Nanobody mutations against an adenylate kinase isoenzyme 6 homolog

A loop aspartate, with glutamates nearby, marks an acidic site on the target, an adenylate kinase isoenzyme 6 homolog from the NPAAA clade. Nothing here has been assayed: all structures and effects on binding are a model's predictions.

Target sequence: MSSLLQFAILESLFNIFTGKCIVVMAQESGKRKKPNILVTGTPGTGKTTMSTALAEATQLNHINIGDLVKEKKLHDGWDDELDSYILNEDLVCDELEDIMEEGGNIVDYHGCDFFPERWFDCVVVLQTDNSVLYDRLSKRGYKDSKLSNNVECEIFQILLEEAKESYAEDKVVALKSDNIEDISRNVATLTDWIRNWSIPV

Starting nanobody: QVQLAETGGGLVQPGGARTLSCAASESSRRLRKRGWYRQAPGKPRELVAEIRRSGRIKYGDSLKGRFTISRDNAANTVNLQMNNLAPEDTALYYCNAVKYTIDDRVDYWGQGTQVTVSS

Modelled complex:
Amino acid sequence: MSSLLQFAILESLFNIFTGKCIVVMAQESGKRKKPNILVTGTPGTGKTTMSTALAEATQLNHINIGDLVKEKKLHDGWDDELDSYILNEDLVCDELEDIMEEGGNIVDYHGCDFFPERWFDCVVVLQTDNSVLYDRLSKRGYKDSKLSNNVECEIFQILLEEAKESYAEDKVVALKSDNIEDISRNVATLTDWIRNWSIPV
Amino acid sequence: QVQLAETGGGLVQPGGARTLSCAASESSRRLRKRGWYRQAPGKPRELVAEIRRSGRIKYGDSLKGRFTISRDNAANTVNLQMNNLAPEDTALYYCNAVKYTIDDRVDYWGQGTQVTVSS
């Protein structure tokens, strides 16, 4: 199934957000030569998969926040209950400041509201059908309250609400991410956007 | 496990004021977002106010101007000042906190404190 065919079907929703994003964003990024993109969404929506494919297609720098935090020890220690590291937002922002100033980055994380607003030219919120998300998280080993909390977060679109509160509405786009065809279409769309980003007006 | 304890509920006269407080068992540094929600009988839980680690604040749509959220990082508390209370503000008020890890986003909830505005 062609990603261009699915693009036509979803274009009305995408055009409301991406049309504004495409038209306005060149004006706000006058210093950097390549854009910065945040790819966010509930755990299990395919952020890292899409970000990896987008980085390969565009040669932009993929920054996985989880990997960065572990590698550079940008955390407030281990949480025994959650079996994971607690993210230190200030250390993450300090680490990334110079890289984000240069531009050309795809940041991949399941949060969005602690980054400086000026860092991102586009904020992509991935969305996944409840049943697909449930299945993915179950396969990751999520159980009980951890599973239900994340599925509920997606049902109520918490990340989209947070993105709209944290960034100018014309920077925020929601993209469907249920399957490989969605990922391919999203990568193609964003690749085109990235390649046309610096066009003089 | 983050433990949240609400205080300050009770009976109040119409037009009156009330301050709710929520103490957390963990440092504000480890909590990204703190907030207050409420639930009236037969209605869904709704946002009242939230304050982010950055200090950014959001209020529920119908509550702007009457309620004020503030944070005391030294005491690990978040306070909700409620003014000009009306019978429709009668609800069970819940404290909320959000923790981010490199893998997960997790919400924590208090037991709730009842606020009753008599007619």

Numbering runs sequentially along each chain, without an antibody scheme. At the start, the binder's CDR3 pairs its backbone with the target strand at Tyr85 and Leu87, while CDR1 and CDR2 offer basic side chains. Each trial mutates the running best and is compared with it; only improvements carry forward.

Trial 1 combines R52Y, R53Y, D103P and D104N. The CDR2 arginines form salt bridges with target Asp113, Glu89 and Asp90, while the CDR3 aspartates contact target Ser84, Tyr142 and Lys146. The modelled interface deteriorates. Binder Tyr52 and Asn104 make hydrogen bonds, but these probably cannot repay the lost salt bridges.

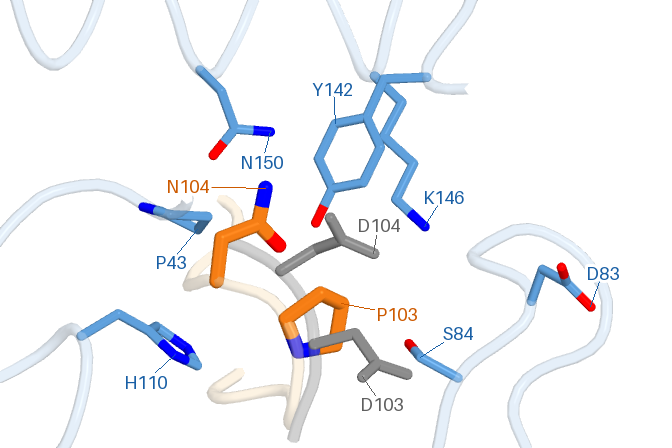
D103P and D104N near target Ser84 and Lys146, with old side chains gray, new ones orange and target residues blue. Only one of the repeated predictions is pictured each time, with dashes for its possible hydrogen bonds; the text follows the consensus of the predictions, so the two can differ.

Trial 2 pairs R30M with R56F. In CDR1, Arg30 contacts target Asp76 and Asp79; in CDR2, Arg56 grazes target Ser166. Predicted binding is about unchanged. Met30 rests against target Ile86, perhaps offsetting the lost polar contacts, and Phe56 finds no lasting partner.

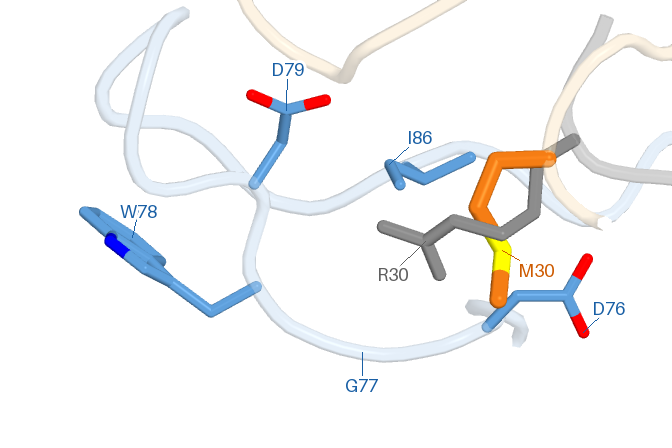
R30M near target Asp76, Asp79 and Ile86.

Trial 3 makes I102L and Y108A in CDR3. Ile102 nestles against target Gly66, Val69, Lys70 and Tyr85, and Tyr108 hydrogen-bonds to target Glu81. The pair is expected to hurt. Leu102 keeps those neighbours, while Ala108 loses the bond. Either that loss or leucine's different branching could be responsible.

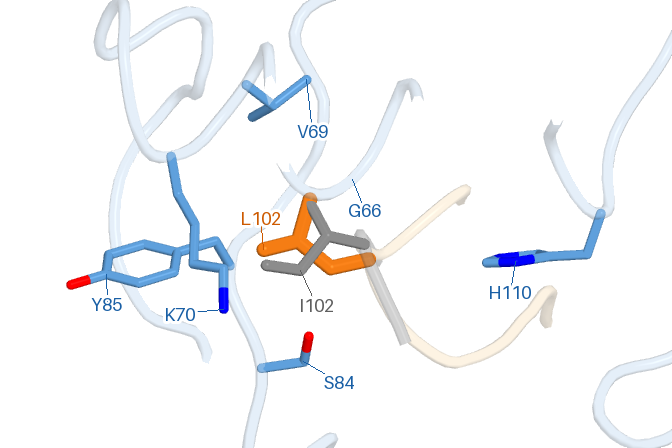
I102L near target Gly66, Val69, Lys70 and Tyr85.

Trial 4 brings R29Q, R52G, K99M and T101Q. Binder Arg29 brushes target Asp76, Arg52 and Lys99 pair with target Asp113 and Asp79, and Thr101 hydrogen-bonds to target Ser84. This design is predicted to bind worse. Met99 and Gln101 retain some packing, but both salt bridges and the serine bond vanish, so the cost may be shared.

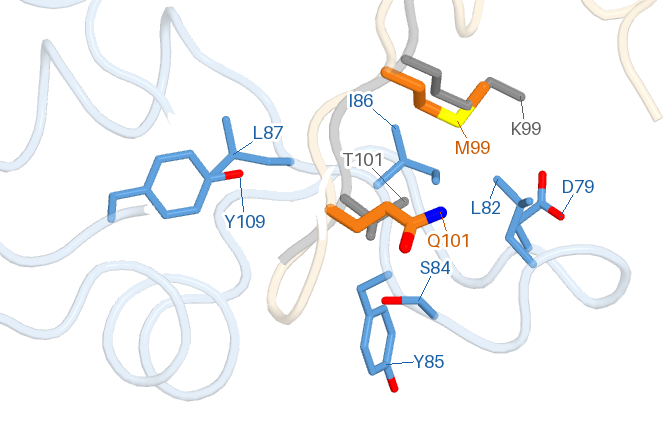
T101Q and K99M near target Asp79, Ser84 and Ile86.

Trial 5 changes CDR1 with R29Y and R30M, replacing one arginine that skims target Asp76 and another that bonds to target Asp76 and Asp79. The modelled interface holds about level. Tyr29 makes only glancing contact and Met30 none that lasts, suggesting that these arginines are dispensable.

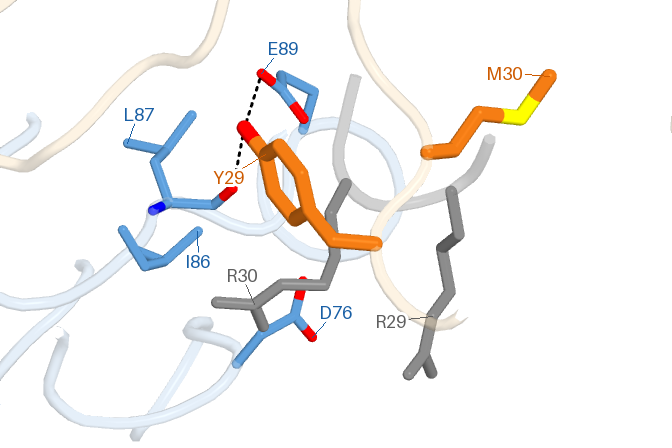
R30M and R29Y near target Asp76, Ile86 and Glu89, with the old binder overlaid on the new pose.

Trial 6 introduces R32S and Y100R. Arg32 in CDR1 touches target Glu89 and pairs with Asp113; Tyr100 in CDR3 lies against target Tyr109 and Gly111 and hydrogen-bonds to Glu162. The design is predicted to bind far better and becomes the running best. Arg100 keeps the backbone pairing and forms salt bridges with target Glu89, Asp113 and Glu162, while binder Ser32 hydrogen-bonds to that same Glu89. A cation seems to suit this acidic cluster, and the small serine may make room, though neither mutation is tested alone.

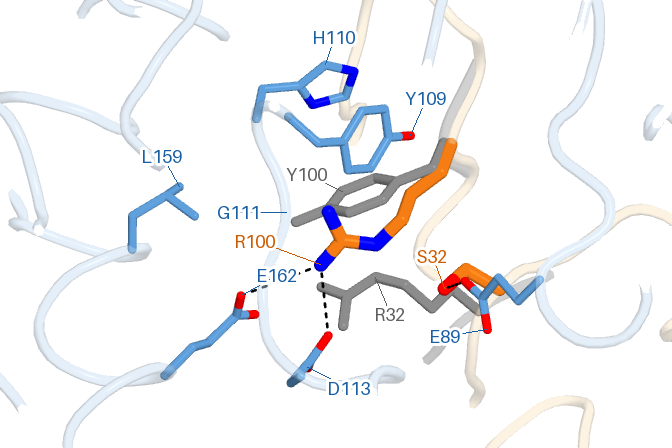
Y100R and R32S near target Glu89, Asp113 and Glu162.

Trial 7 tests R30I and D103E. Binder Arg30 now touches target Ile86 and the backbone of Asp76 and Trp78; binder Asp103 hydrogen-bonds to target Ser84. Expected binding hardly moves. Ile30 leans on target Asp76 and Ile86, and Glu103 reaches target Lys146 for a salt bridge, apparently an even exchange.

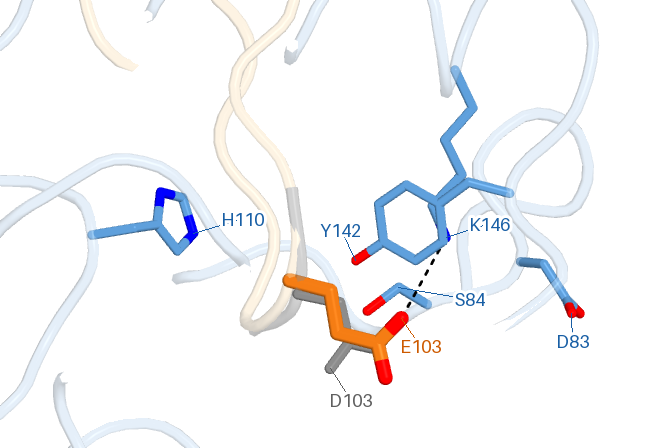
D103E near target Ser84 and Lys146.

Trial 8 combines R30W, K99Y, D103T and V106W. Arg30 and Asp103 start as above, Lys99 pairs with target Asp79, and Val106 touches target Leu82. By the model, the result is less likely to bind. Trp106 spreads over more target surface, but Tyr99 offers target Asp79 a hydrogen bond in place of a salt bridge, one plausible cost.

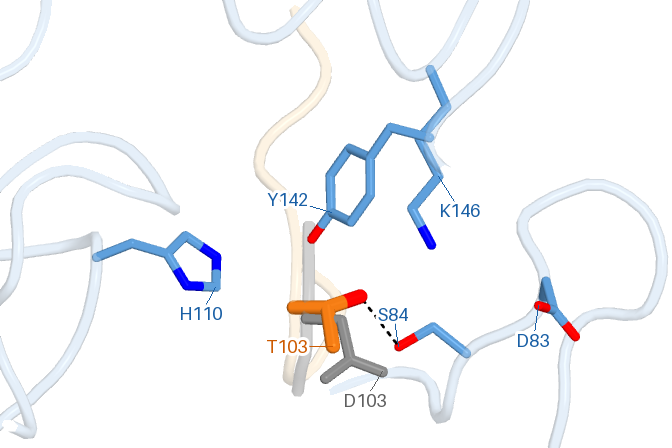
D103T near target Ser84, His110 and Lys146.

Trial 9 makes R52K and D104Y. Binder Arg52 pairs with target Glu89 and Asp113, and binder Asp104 with target Lys146. Predicted binding stays much the same. Lys52 still touches target Asp113, while Tyr104 lies against target Leu82, Tyr142 and Lys146, so added packing may balance the lost salt bridges.

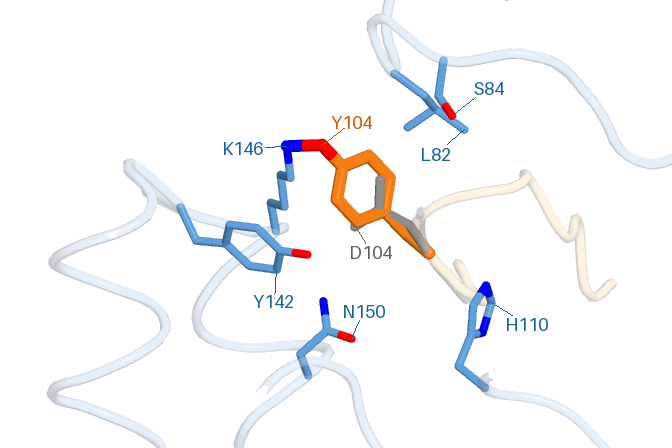
D104Y near target Leu82, Tyr142 and Lys146.

Trial 10 applies R52D and K99Y to the arginine paired with target Glu89 and Asp113 and the lysine paired with target Asp79. The modelled interface deteriorates sharply. Asp52 has no stable partner, Tyr99 again gives up the salt bridge, and binder Glu50 sits near target Glu165. Repulsion from the acidic surface probably adds to the loss of two cations.

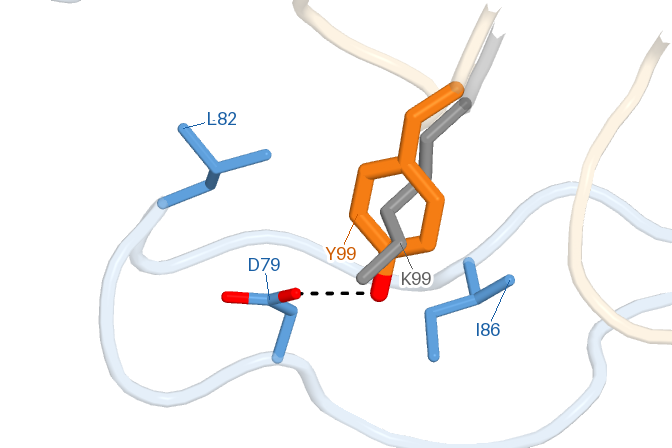
K99Y near target Asp79, Leu82 and Ile86.

Trial 11 tests R29Y and R53N. Both arginines now pair with target Asp76, and Arg53 also with target Asp90. The mutations are expected to make little difference. Tyr29 only grazes the target and Asn53 loses contact, so these salt bridges seem to contribute little.

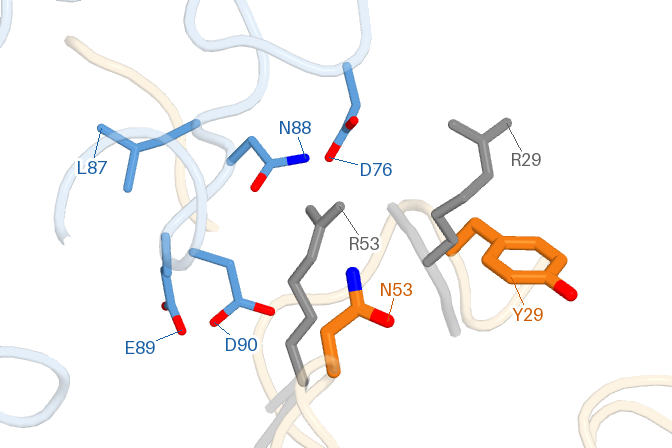
R53N and R29Y near target Asp76, Asn88 and Asp90.

Trial 12 brings R30M, S32G, R53M and S54R. The arginines start with the contacts just described, Ser32 bonds to target Glu89, and Ser54 skims target Asp90. Binding is predicted to be worse. Arg54 gains salt bridges with target Asp90 and Asp94, but Gly32 loses its bond. Since positions 30 and 53 tolerate other replacements, the flexible glycine is a suspect, though unproven.

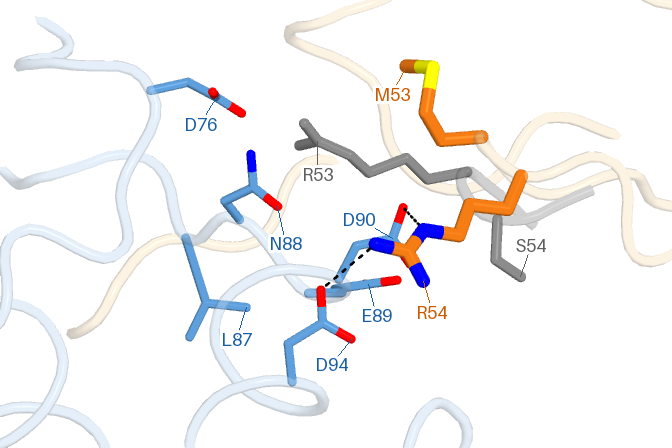
R53M and S54R near target Asp76, Asp90 and Asp94.

Trial 13 combines R30I, R52Q, I102V and D103E. Arg30 and Asp103 start as in trial 7, Arg52 pairs with target Glu89 and Asp113, and Ile102 meets the target helix around Val69. The modelled interface improves, and all four mutations carry forward. Gln52 bonds to the backbone of target Asp113, Val102 keeps the helix contacts, Ile30 rests on target Asp76 and Ile86, and Glu103 touches only lightly. Given trial 7's neutral result, R52Q or I102V may supply the gain, but the contacts do not explain it.

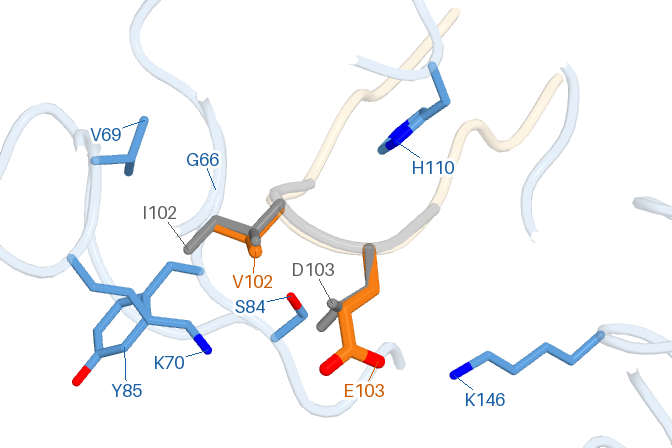
I102V and D103E near target Val69, Tyr85 and Lys146.

Trial 14 makes K33R, S54A, T101Q and D104Y. Binder Lys33 pairs with target Asp113 and Glu162, Ser54 brushes target Asp90, Thr101 fits against target Ser84 and Tyr85, and Asp104 pairs with target Lys146. The set is expected to hurt greatly. Arg33 keeps both salt bridges, whereas Tyr104 forms none, and Gln101 bonds to target Asp79 but loses the Ser84 bond and Tyr85 packing. With D104Y tolerated in trial 9 and T101Q also present in trial 4, glutamine may fit this strand poorly.

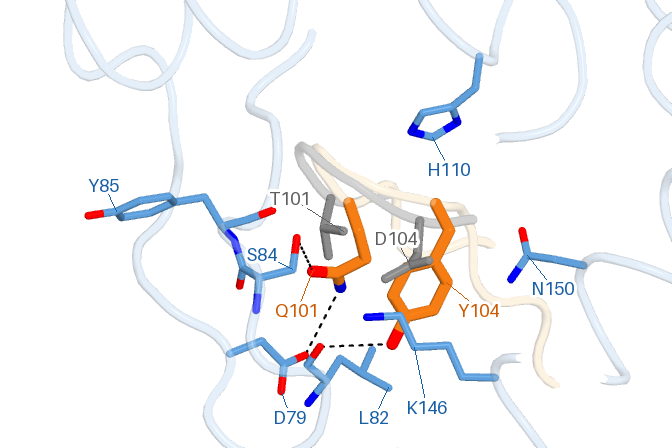
T101Q and D104Y near target Asp79, Ser84, Tyr85 and Lys146.

Trial 15 introduces S32G, R100T, E103R and Y108K. Binder Ser32 and Arg100 engage the acidic cluster, while Glu103 and Tyr108 scarcely meet the target. The design is far less likely to bind, by the model. Thr100 keeps only the backbone pairing, Gly32 loses its bond, and Arg103 approaches the like-charged target Lys146. A new salt bridge from Lys108 to target Glu81 apparently cannot compensate.

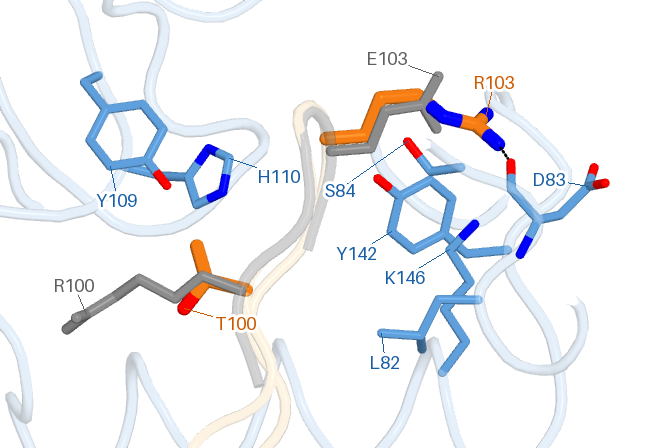
R100T and E103R near target Asp83, Tyr109 and Lys146.

Trial 16 tests R34M and K58R. Binder Arg34 has no lasting target contact, and Lys58 hydrogen-bonds to target Ser166. Predicted binding is essentially unchanged. Met34 also lacks a partner, and Arg58 adds a salt bridge to target Asp113, perhaps redundant because binder Lys33 and Arg100 already pair with it.

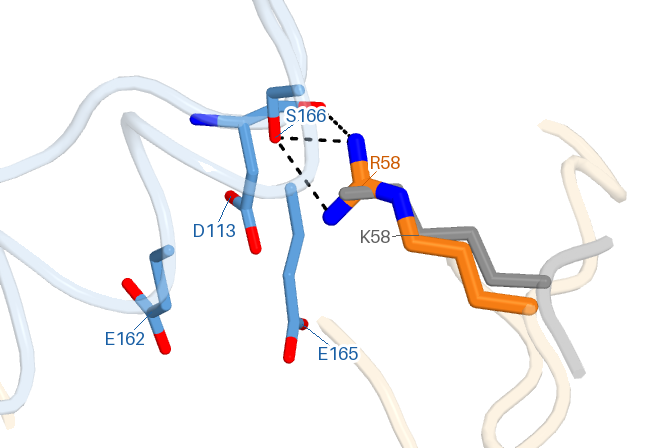
K58R near target Asp113 and Ser166.

The overall best is the design from trial 13, carrying R30I, R32S, R52Q, Y100R, I102V and D103E. Its interface is modelled with confidence, and it is predicted to bind far better than the start.

Final sequence: QVQLAETGGGLVQPGGARTLSCAASESSRILSKRGWYRQAPGKPRELVAEIQRSGRIKYGDSLKGRFTISRDNAANTVNLQMNNLAPEDTALYYCNAVKRTVEDRVDYWGQGTQVTVSS

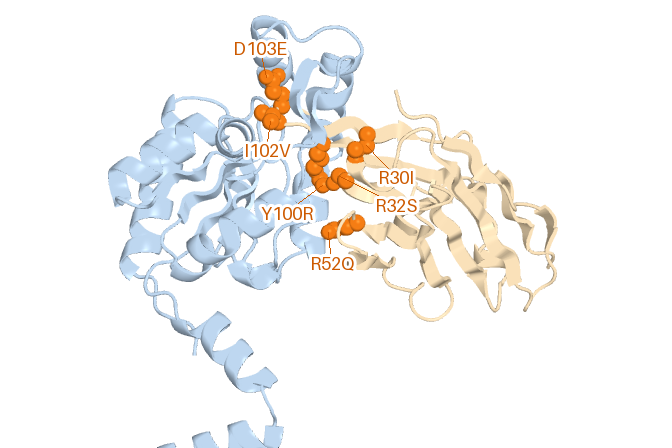
The whole final complex, with the target pale blue, the binder pale orange and side chains that differ from the start as orange spheres.

The predictions favor a CDR3 that pairs with the target strand at Tyr85 and Leu87 and points an arginine from position 100 into target Glu89, Asp113 and Glu162, accompanied by serine at binder position 32. They also favor lysine at 99 for target Asp79, threonine at 101 for target Ser84, and valine or isoleucine at 102 against the helix. Binder position 52 accepts glutamine or a basic residue, while 29, 30 and 53 are fairly permissive. The predictions argue against an acid at 52, glycine at 32, glutamine at 101 and loss of the cation at 99 or 100. Because every trial changes several residues, each preference remains an inference.